The starting design is an 85-residue helical minibinder set against the small ribosomal subunit protein bS6 from the PVC group of bacteria. Every structure and binding effect described here is computed, not measured.

Target sequence: MSATTVNKYKISLILDLRSSQDDAQTVIDDIKQVLTSIGAETSEVEDLGTREFARAADRRFAQGHYVHMWVTGPGNVPINLQDKLKHDKRVNRIFVEA

Starting binder: VRAAVRALMYLAAFMTKDQLIPALTRIINDMTPEDDESDAFDVHFITEAQLEDPGLTPTQRAQLEELHEQIVAKYEAIEAYEASQ

Co-folded model of the target and the binder:
């Protein structure tokens, strides 16, 4: 029963806060709630602040708010988290690694 | 390229470095100046994330540093092609 395996993940996020009333902490807190809803627990958050993209993939958005999160949870966290956040316009990029 | 980049974004958490580095290499080698800047951004983002791993062996670090140089060059080629259109 591999569903009881606890995995450690690093989540790299670029947030787009340009048109939102939400600050970075609000978005981070909402993501923590999503993680809880899929059975994950957040152990550490690193808010790296606003950074310029090395190359602006979206020419209208030359900067982003970078966040790293370290979480533990079941093996389906990478897929489930990405699916839950794919329509959230406040999340520009998400990358999950073990 | 597009499909491969999307697959990597979803599957990287299930891959070891020894699986991920060849996958990145293939994607970068397959890129042409006609590819989408957004895909090049994602590959660059992934490559930088790998370089931040403190557990890299010296061989893995050297491989990723070479891939980083390659993706930067591909990104620049994409920008030059777009500017020429």
């Amino acid at each position: 029963m591999s569903a009881t395996t606890v995995n450690k993940y690093k989540i790299s996020l670029i947030l787009d806060l340009r048109s939102s009333q939400d600050d970075a902490q609000t978005v981070i807190d909402d993501i923590k709630q999503v993680l809880t809803s899929i059975g994950a627990e957040t152990s550490e958050v690193e808010d790296l602040g606003t950074r310029e993209f090395a190359r602006a993939a979206d020419r209208r958005f030359a900067q982003g708010h970078y966040v790293h999160m370290w979480v533990t949870g079941p093996g389906n966290v990478p897929i489930n988290l990405q699916d839950k956040l794919k329509h959230d316009k406040r999340v520009n990029r998400i990358f999950v690694e073990a | 390229v597009r499909a491969a980049v999307r697959a990597l974004m979803y599957l990287a958490a299930f891959m070891t470095k020894d699986q991920l580095i060849p996958a990145l290499t293939r994607i970068i080698n397959d890129m042409t100046p006609e590819d989408d800047e957004s895909d090049a951004f994602d590959v660059h983002f992934i490559t930088e994330a790998q370089l931040e791993d403190p557990g890299l062996t010296p061989t893995q670090r050297a491989q990723l540093e070479e891939l980083h140089e390659q993706i930067v060059a591909k990104y620049e080629a994409i920008e030059a092609y777009e500017a020429s259109q």

Binder helix 1 touches the target's helical Pro78 and Gln82 and its strand residues Phe95 to Glu97. Helix 3 lies across the sheet, where binder Phe41 and Phe45 cover target Ile14, and binder Asp42 and Glu52 form salt bridges with target Arg93 and Lys10.

## Step 1: Met9Leu and Glu76Pro

With Met9Leu and Glu76Pro, the binder is predicted to bind far less strongly. Binder Met9 had rested on target Phe95, while Glu76 had no steady partner. The variant cannot be placed reliably. Proline may disrupt helix 4, but the two effects cannot be separated.

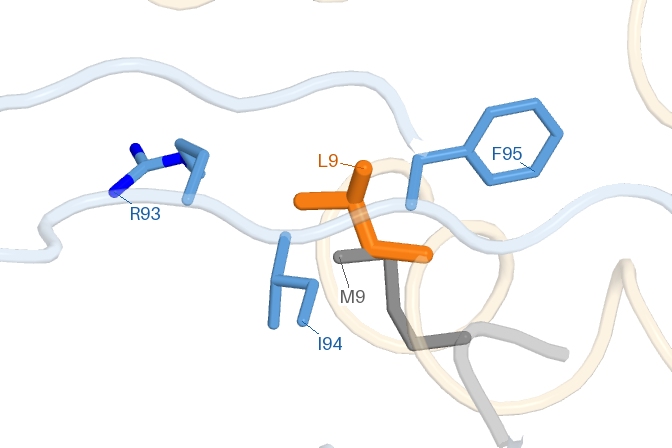
Met9Leu near target Arg93 and Phe95, with the old side chain gray, the new one orange and target residues blue. Only one of the repeated predictions is pictured each time, with dashes for its possible hydrogen bonds; some don't hold up in repeat predictions, and the text doesn't count them.

## Step 2: Ala13Gln and Asp42Glu

The binder carrying Ala13Gln and Asp42Glu falls far below the start in predicted binding. Binder Ala13 had fitted against target Pro78, Val96 and Glu97, where glutamine may lack room. No dependable pose emerges, and the longer acid at position 42 could also contribute.

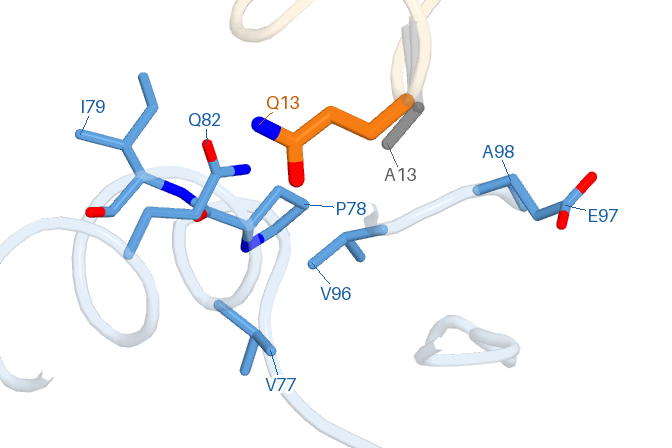
Ala13Gln, overlaid on the earlier pose, near target Pro78, Val96 and Glu97.

## Step 3: Ile46Ala

Ile46Ala improves predicted binding and gives the new working design. Both side chains touch target Phe95, but binder Tyr10 now gains hydrogen bonds to target Gln82 and Asp83. The smaller residue may let the helices settle differently in this sequence context.

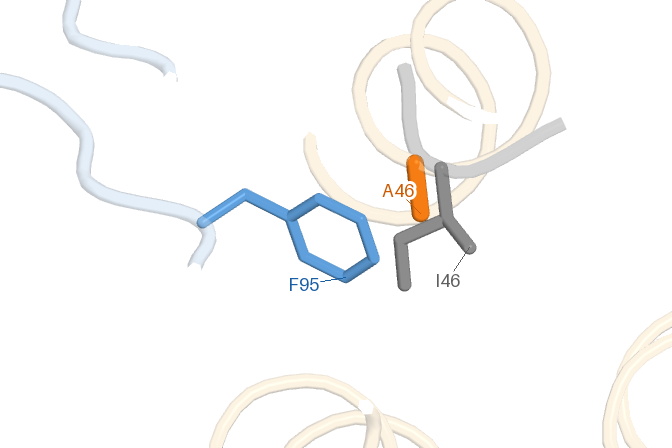
Ile46Ala beside target Phe95.

## Step 4: Ala13Ile and Glu76Tyr

The Ala13Ile, Glu76Tyr variant is expected to associate far less readily than the working design. There, binder Ala13 shares a backbone hydrogen bond with target Val96, and binder Glu76 touches target Arg55. Branched isoleucine may prevent that close backbone approach, though the variant's placement is too uncertain to tell.

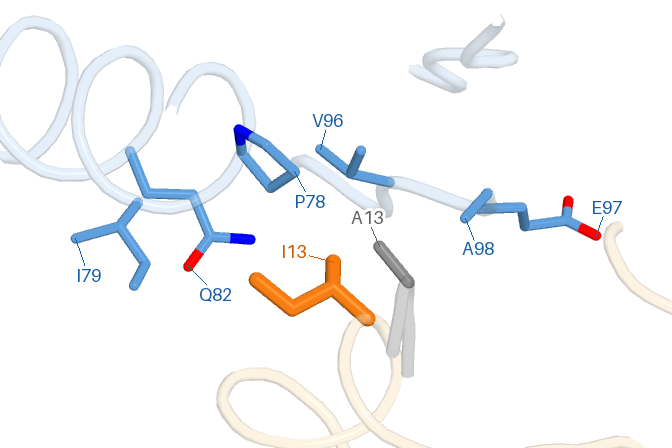
Ala13Ile near target Pro78, Val96 and Glu97.

## Step 5: Asp42Tyr and Phe45Met

Given Asp42Tyr and Phe45Met, the binder is predicted to bind much more weakly. Binder Phe45 had covered target Ser12, Leu13, Ile14, Tyr66, Arg93 and Phe95. Losing this broad ring, the neighboring salt bridge to Arg93, or both may explain why no convincing complex forms.

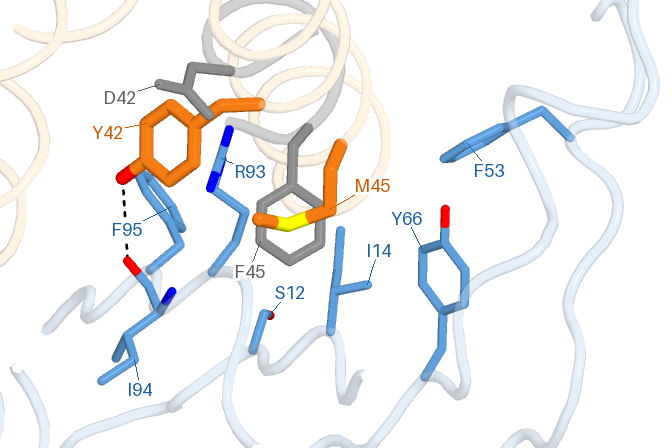
Phe45Met and Asp42Tyr near target Ile14, Arg93 and Phe95.

## Step 6: Leu20Lys

The binder carrying Leu20Lys roughly matches the working design in modelled binding. Leucine made no steady contact, whereas lysine forms a salt bridge with target Glu97. Exposed ion pairs often barely repay the cost of shedding water, which may apply here. The substitution is not kept at this step.

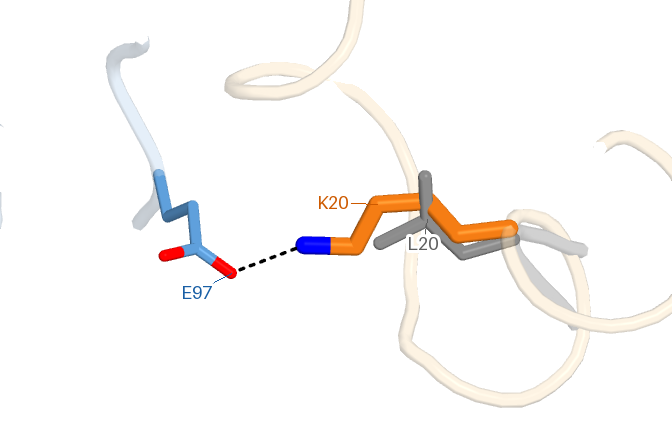
Leu20Lys beside target Glu97.

## Step 7: Asp42Pro

Asp42Pro ranks far below the working design in predicted binding. It removes the acid paired with target Arg93 and leaves no reliable pose. Proline also lacks the amide hydrogen a helix needs, so it plausibly distorts helix 3.

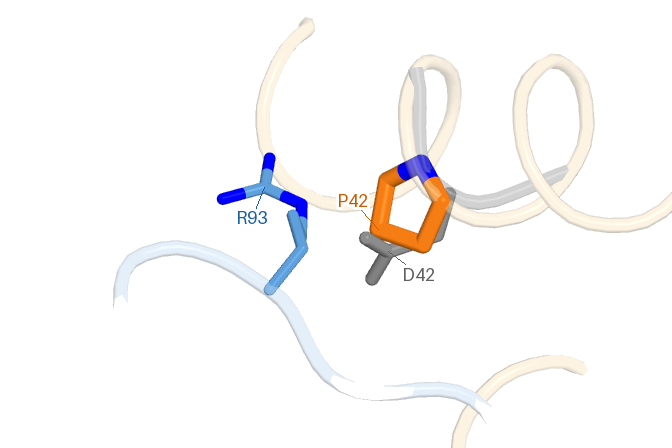
Asp42Pro, overlaid on the earlier pose, beside target Arg93.

## Step 8: Ala12Leu and Glu76Ile

The Ala12Leu, Glu76Ile variant is computed to associate much less readily. Binder Ala12 had touched target Phe95, and binder Glu76 target Arg55. Leucine may crowd the ring, while isoleucine removes a complementary charge, but without a trustworthy pose neither explanation is established.

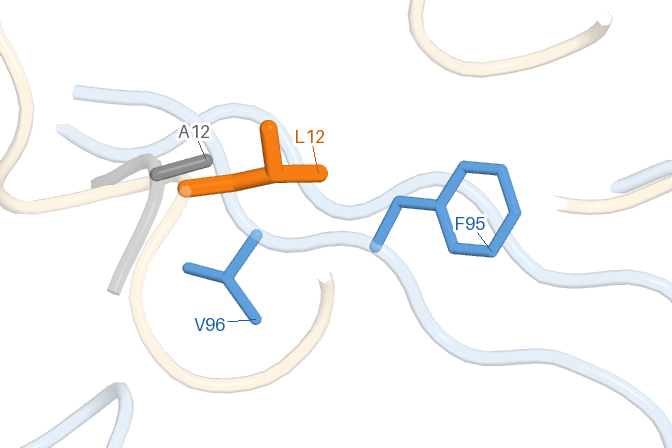
Ala12Leu near target Phe95 and Val96.

## Step 9: Phe45His and Tyr75Phe

With Phe45His and Tyr75Phe, predicted binding is far weaker. Of the patch under binder Phe45, histidine keeps only target Ser12 and Ile14, suggesting that a smaller, polar ring covers it poorly. Binder position 75 also loses target Phe53, and binder Tyr10 loses target Gln82, so the cost may be shared.

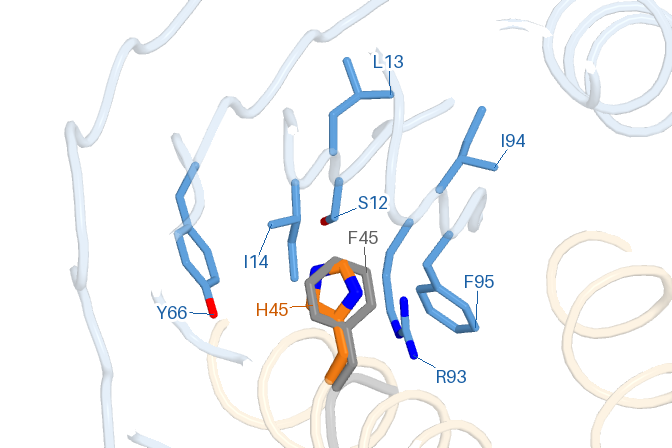
Phe45His near target Ser12, Ile14, Tyr66 and Phe95.

## Step 10: Tyr10Lys and Ala46Ile

The binder carrying Tyr10Lys and Ala46Ile is predicted to bind about as well as the working design, which stays unchanged. Binder Lys10 only grazes target Ile79 and Gln82 and lacks tyrosine's hydrogen bond to Asp83. Restored Ile46 still meets target Phe95. The contacts do not explain why reversing step 3 costs nothing evident here.

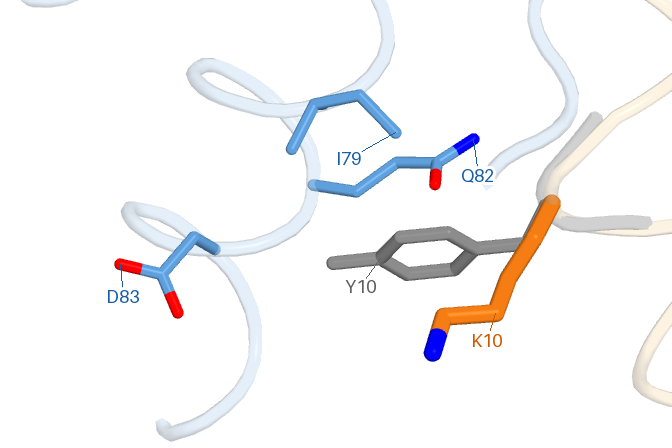
Tyr10Lys near target Ile79, Gln82 and Asp83.

## Step 11: Leu11Tyr and Leu20Lys

Together, Leu11Tyr and Leu20Lys outperform the working design in predicted binding, and both are kept. Neither leucine had a steady partner. Now tyrosine reaches target Ile79, lysine pairs with target Glu97, and binder Glu79 gains a salt bridge to target Arg60. Since Leu20Lys alone changed little, the tyrosine probably matters, by itself or with the lysine.

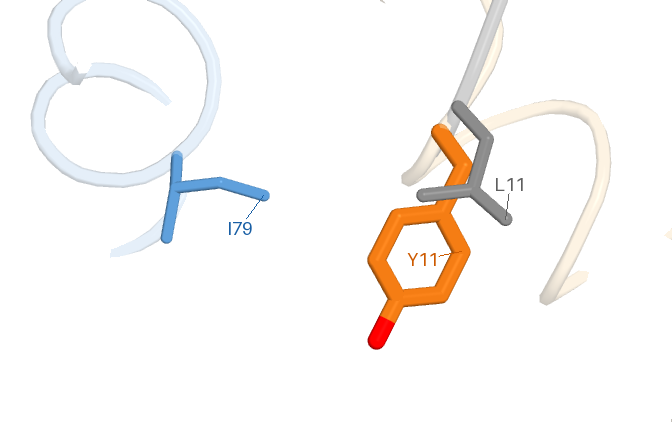
Leu11Tyr beside target Ile79.

## Step 12: Phe45Arg

The Phe45Arg variant is expected to associate far less readily. Phenylalanine had covered the largely nonpolar patch around target Ile14 and Phe95, and arginine yields no credible pose. Burying a positive charge there, beside target Arg93, is probably costly.

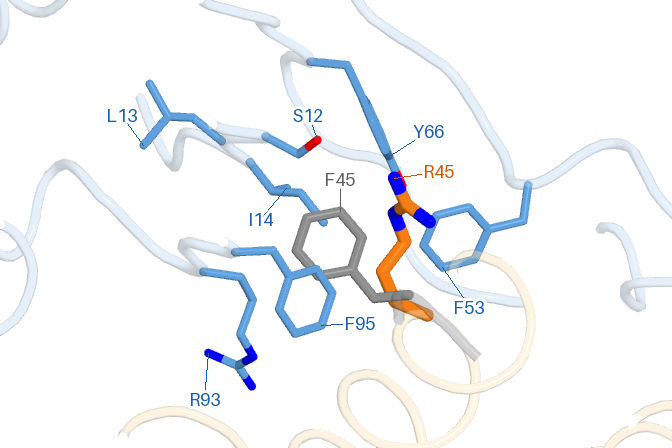
Phe45Arg near target Ile14, Arg93 and Phe95.

## Step 13: Asp42Gln and Tyr75Arg

If the binder takes Asp42Gln and Tyr75Arg, its modelled binding drops sharply. Glutamine replaces the salt bridge to target Arg93 with a hydrogen bond. Arginine trades packing against target Arg60 and Phe61 for a salt bridge to Asp58. Binder Met9, Tyr11 and His44 also lose packing contacts, which new ion pairs may not offset.

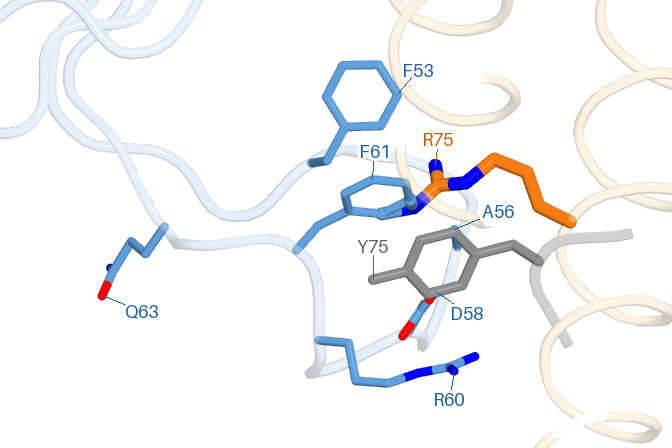
Tyr75Arg near target Asp58, Arg60 and Phe61.

## Step 14: Asp42Ser and Ala49Val

The binder carrying Asp42Ser and Ala49Val is predicted to bind better and becomes the working design. Binder Ser42 and Ser38 both hydrogen-bond to target Arg93, so the old salt bridge appears dispensable. Valine keeps alanine's contact with target Phe95 and adds Ser12, perhaps filling spare room. Either substitution could supply the gain.

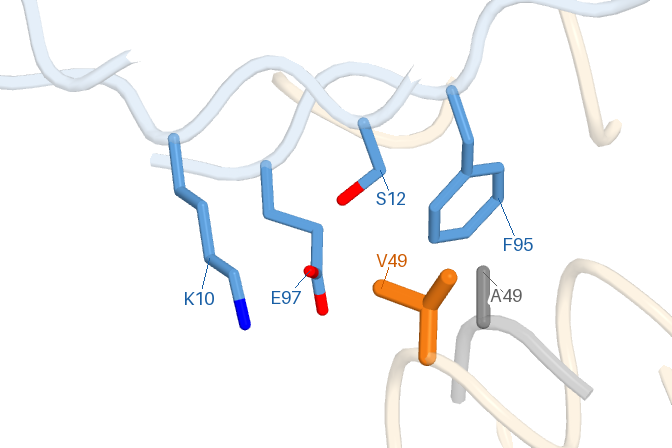
Ala49Val near target Ser12 and Phe95.

## Step 15: Tyr10Arg and His44Tyr

Tyr10Arg with His44Tyr ranks about level in predicted binding and is not adopted. Arginine retains target Ile79 and exchanges a hydrogen bond to Asp83 for a salt bridge. Either ring at binder position 44 rests on target Phe53, so both changes look like even trades.

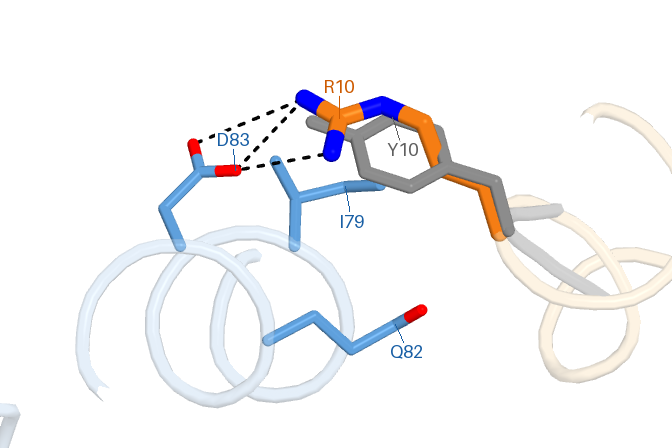
Tyr10Arg near target Ile79, Gln82 and Asp83.

## Step 16: Ala13Leu and Ala46Met

The Ala13Leu, Ala46Met variant is computed to associate far less readily. Leucine loses the backbone hydrogen bond to target Val96, and binder Tyr10 loses target Gln82 and Asp83. Methionine still touches target Phe95. Added bulk at either site may push helix 1 away.

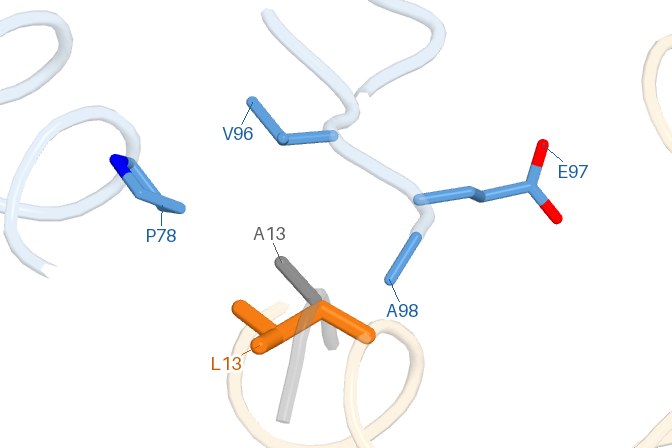
Ala13Leu near target Pro78, Val96 and Glu97.

## What the target favors

The best design comes from step 14 and carries Leu11Tyr, Leu20Lys, Asp42Ser, Ile46Ala and Ala49Val. It is predicted to bind far better than the start, with a confidently modelled interface.

Final binder: VRAAVRALMYYAAFMTKDQKIPALTRIINDMTPEDDESDAFSVHFATEVQLEDPGLTPTQRAQLEELHEQIVAKYEAIEAYEASQ

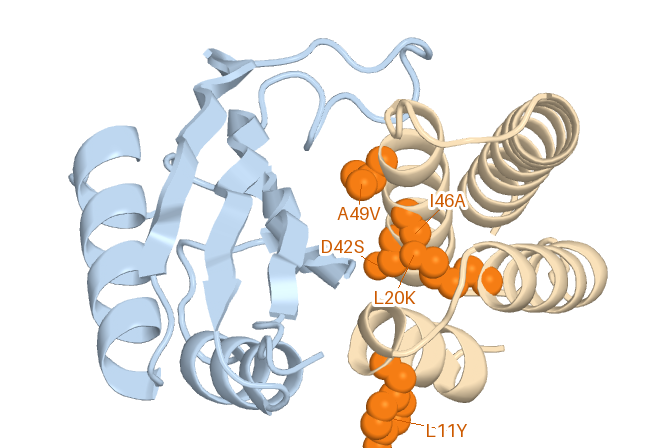
The final complex, with the target pale blue, the binder pale orange and side chains that differ from the start as orange spheres.

The predictions favor an interface carried by binder helices 1 and 3. They prefer phenylalanine at position 45 over the target's sheet, and alanine at 12, 13 and 46 near target Phe95 and Val96, although 12 and 13 were changed only alongside other positions. Tyr11 with Lys20, and the small polar Ser42 with the nonpolar Val49, are favored as pairs. Binder positions 10 and 44 appear more tolerant.

The predictions argue against proline in these helices, charged or polar replacements for Phe45, and bulk where helix 1 meets the target's strand. They also favor preserving close packing, since an added salt bridge alone brings no clear gain.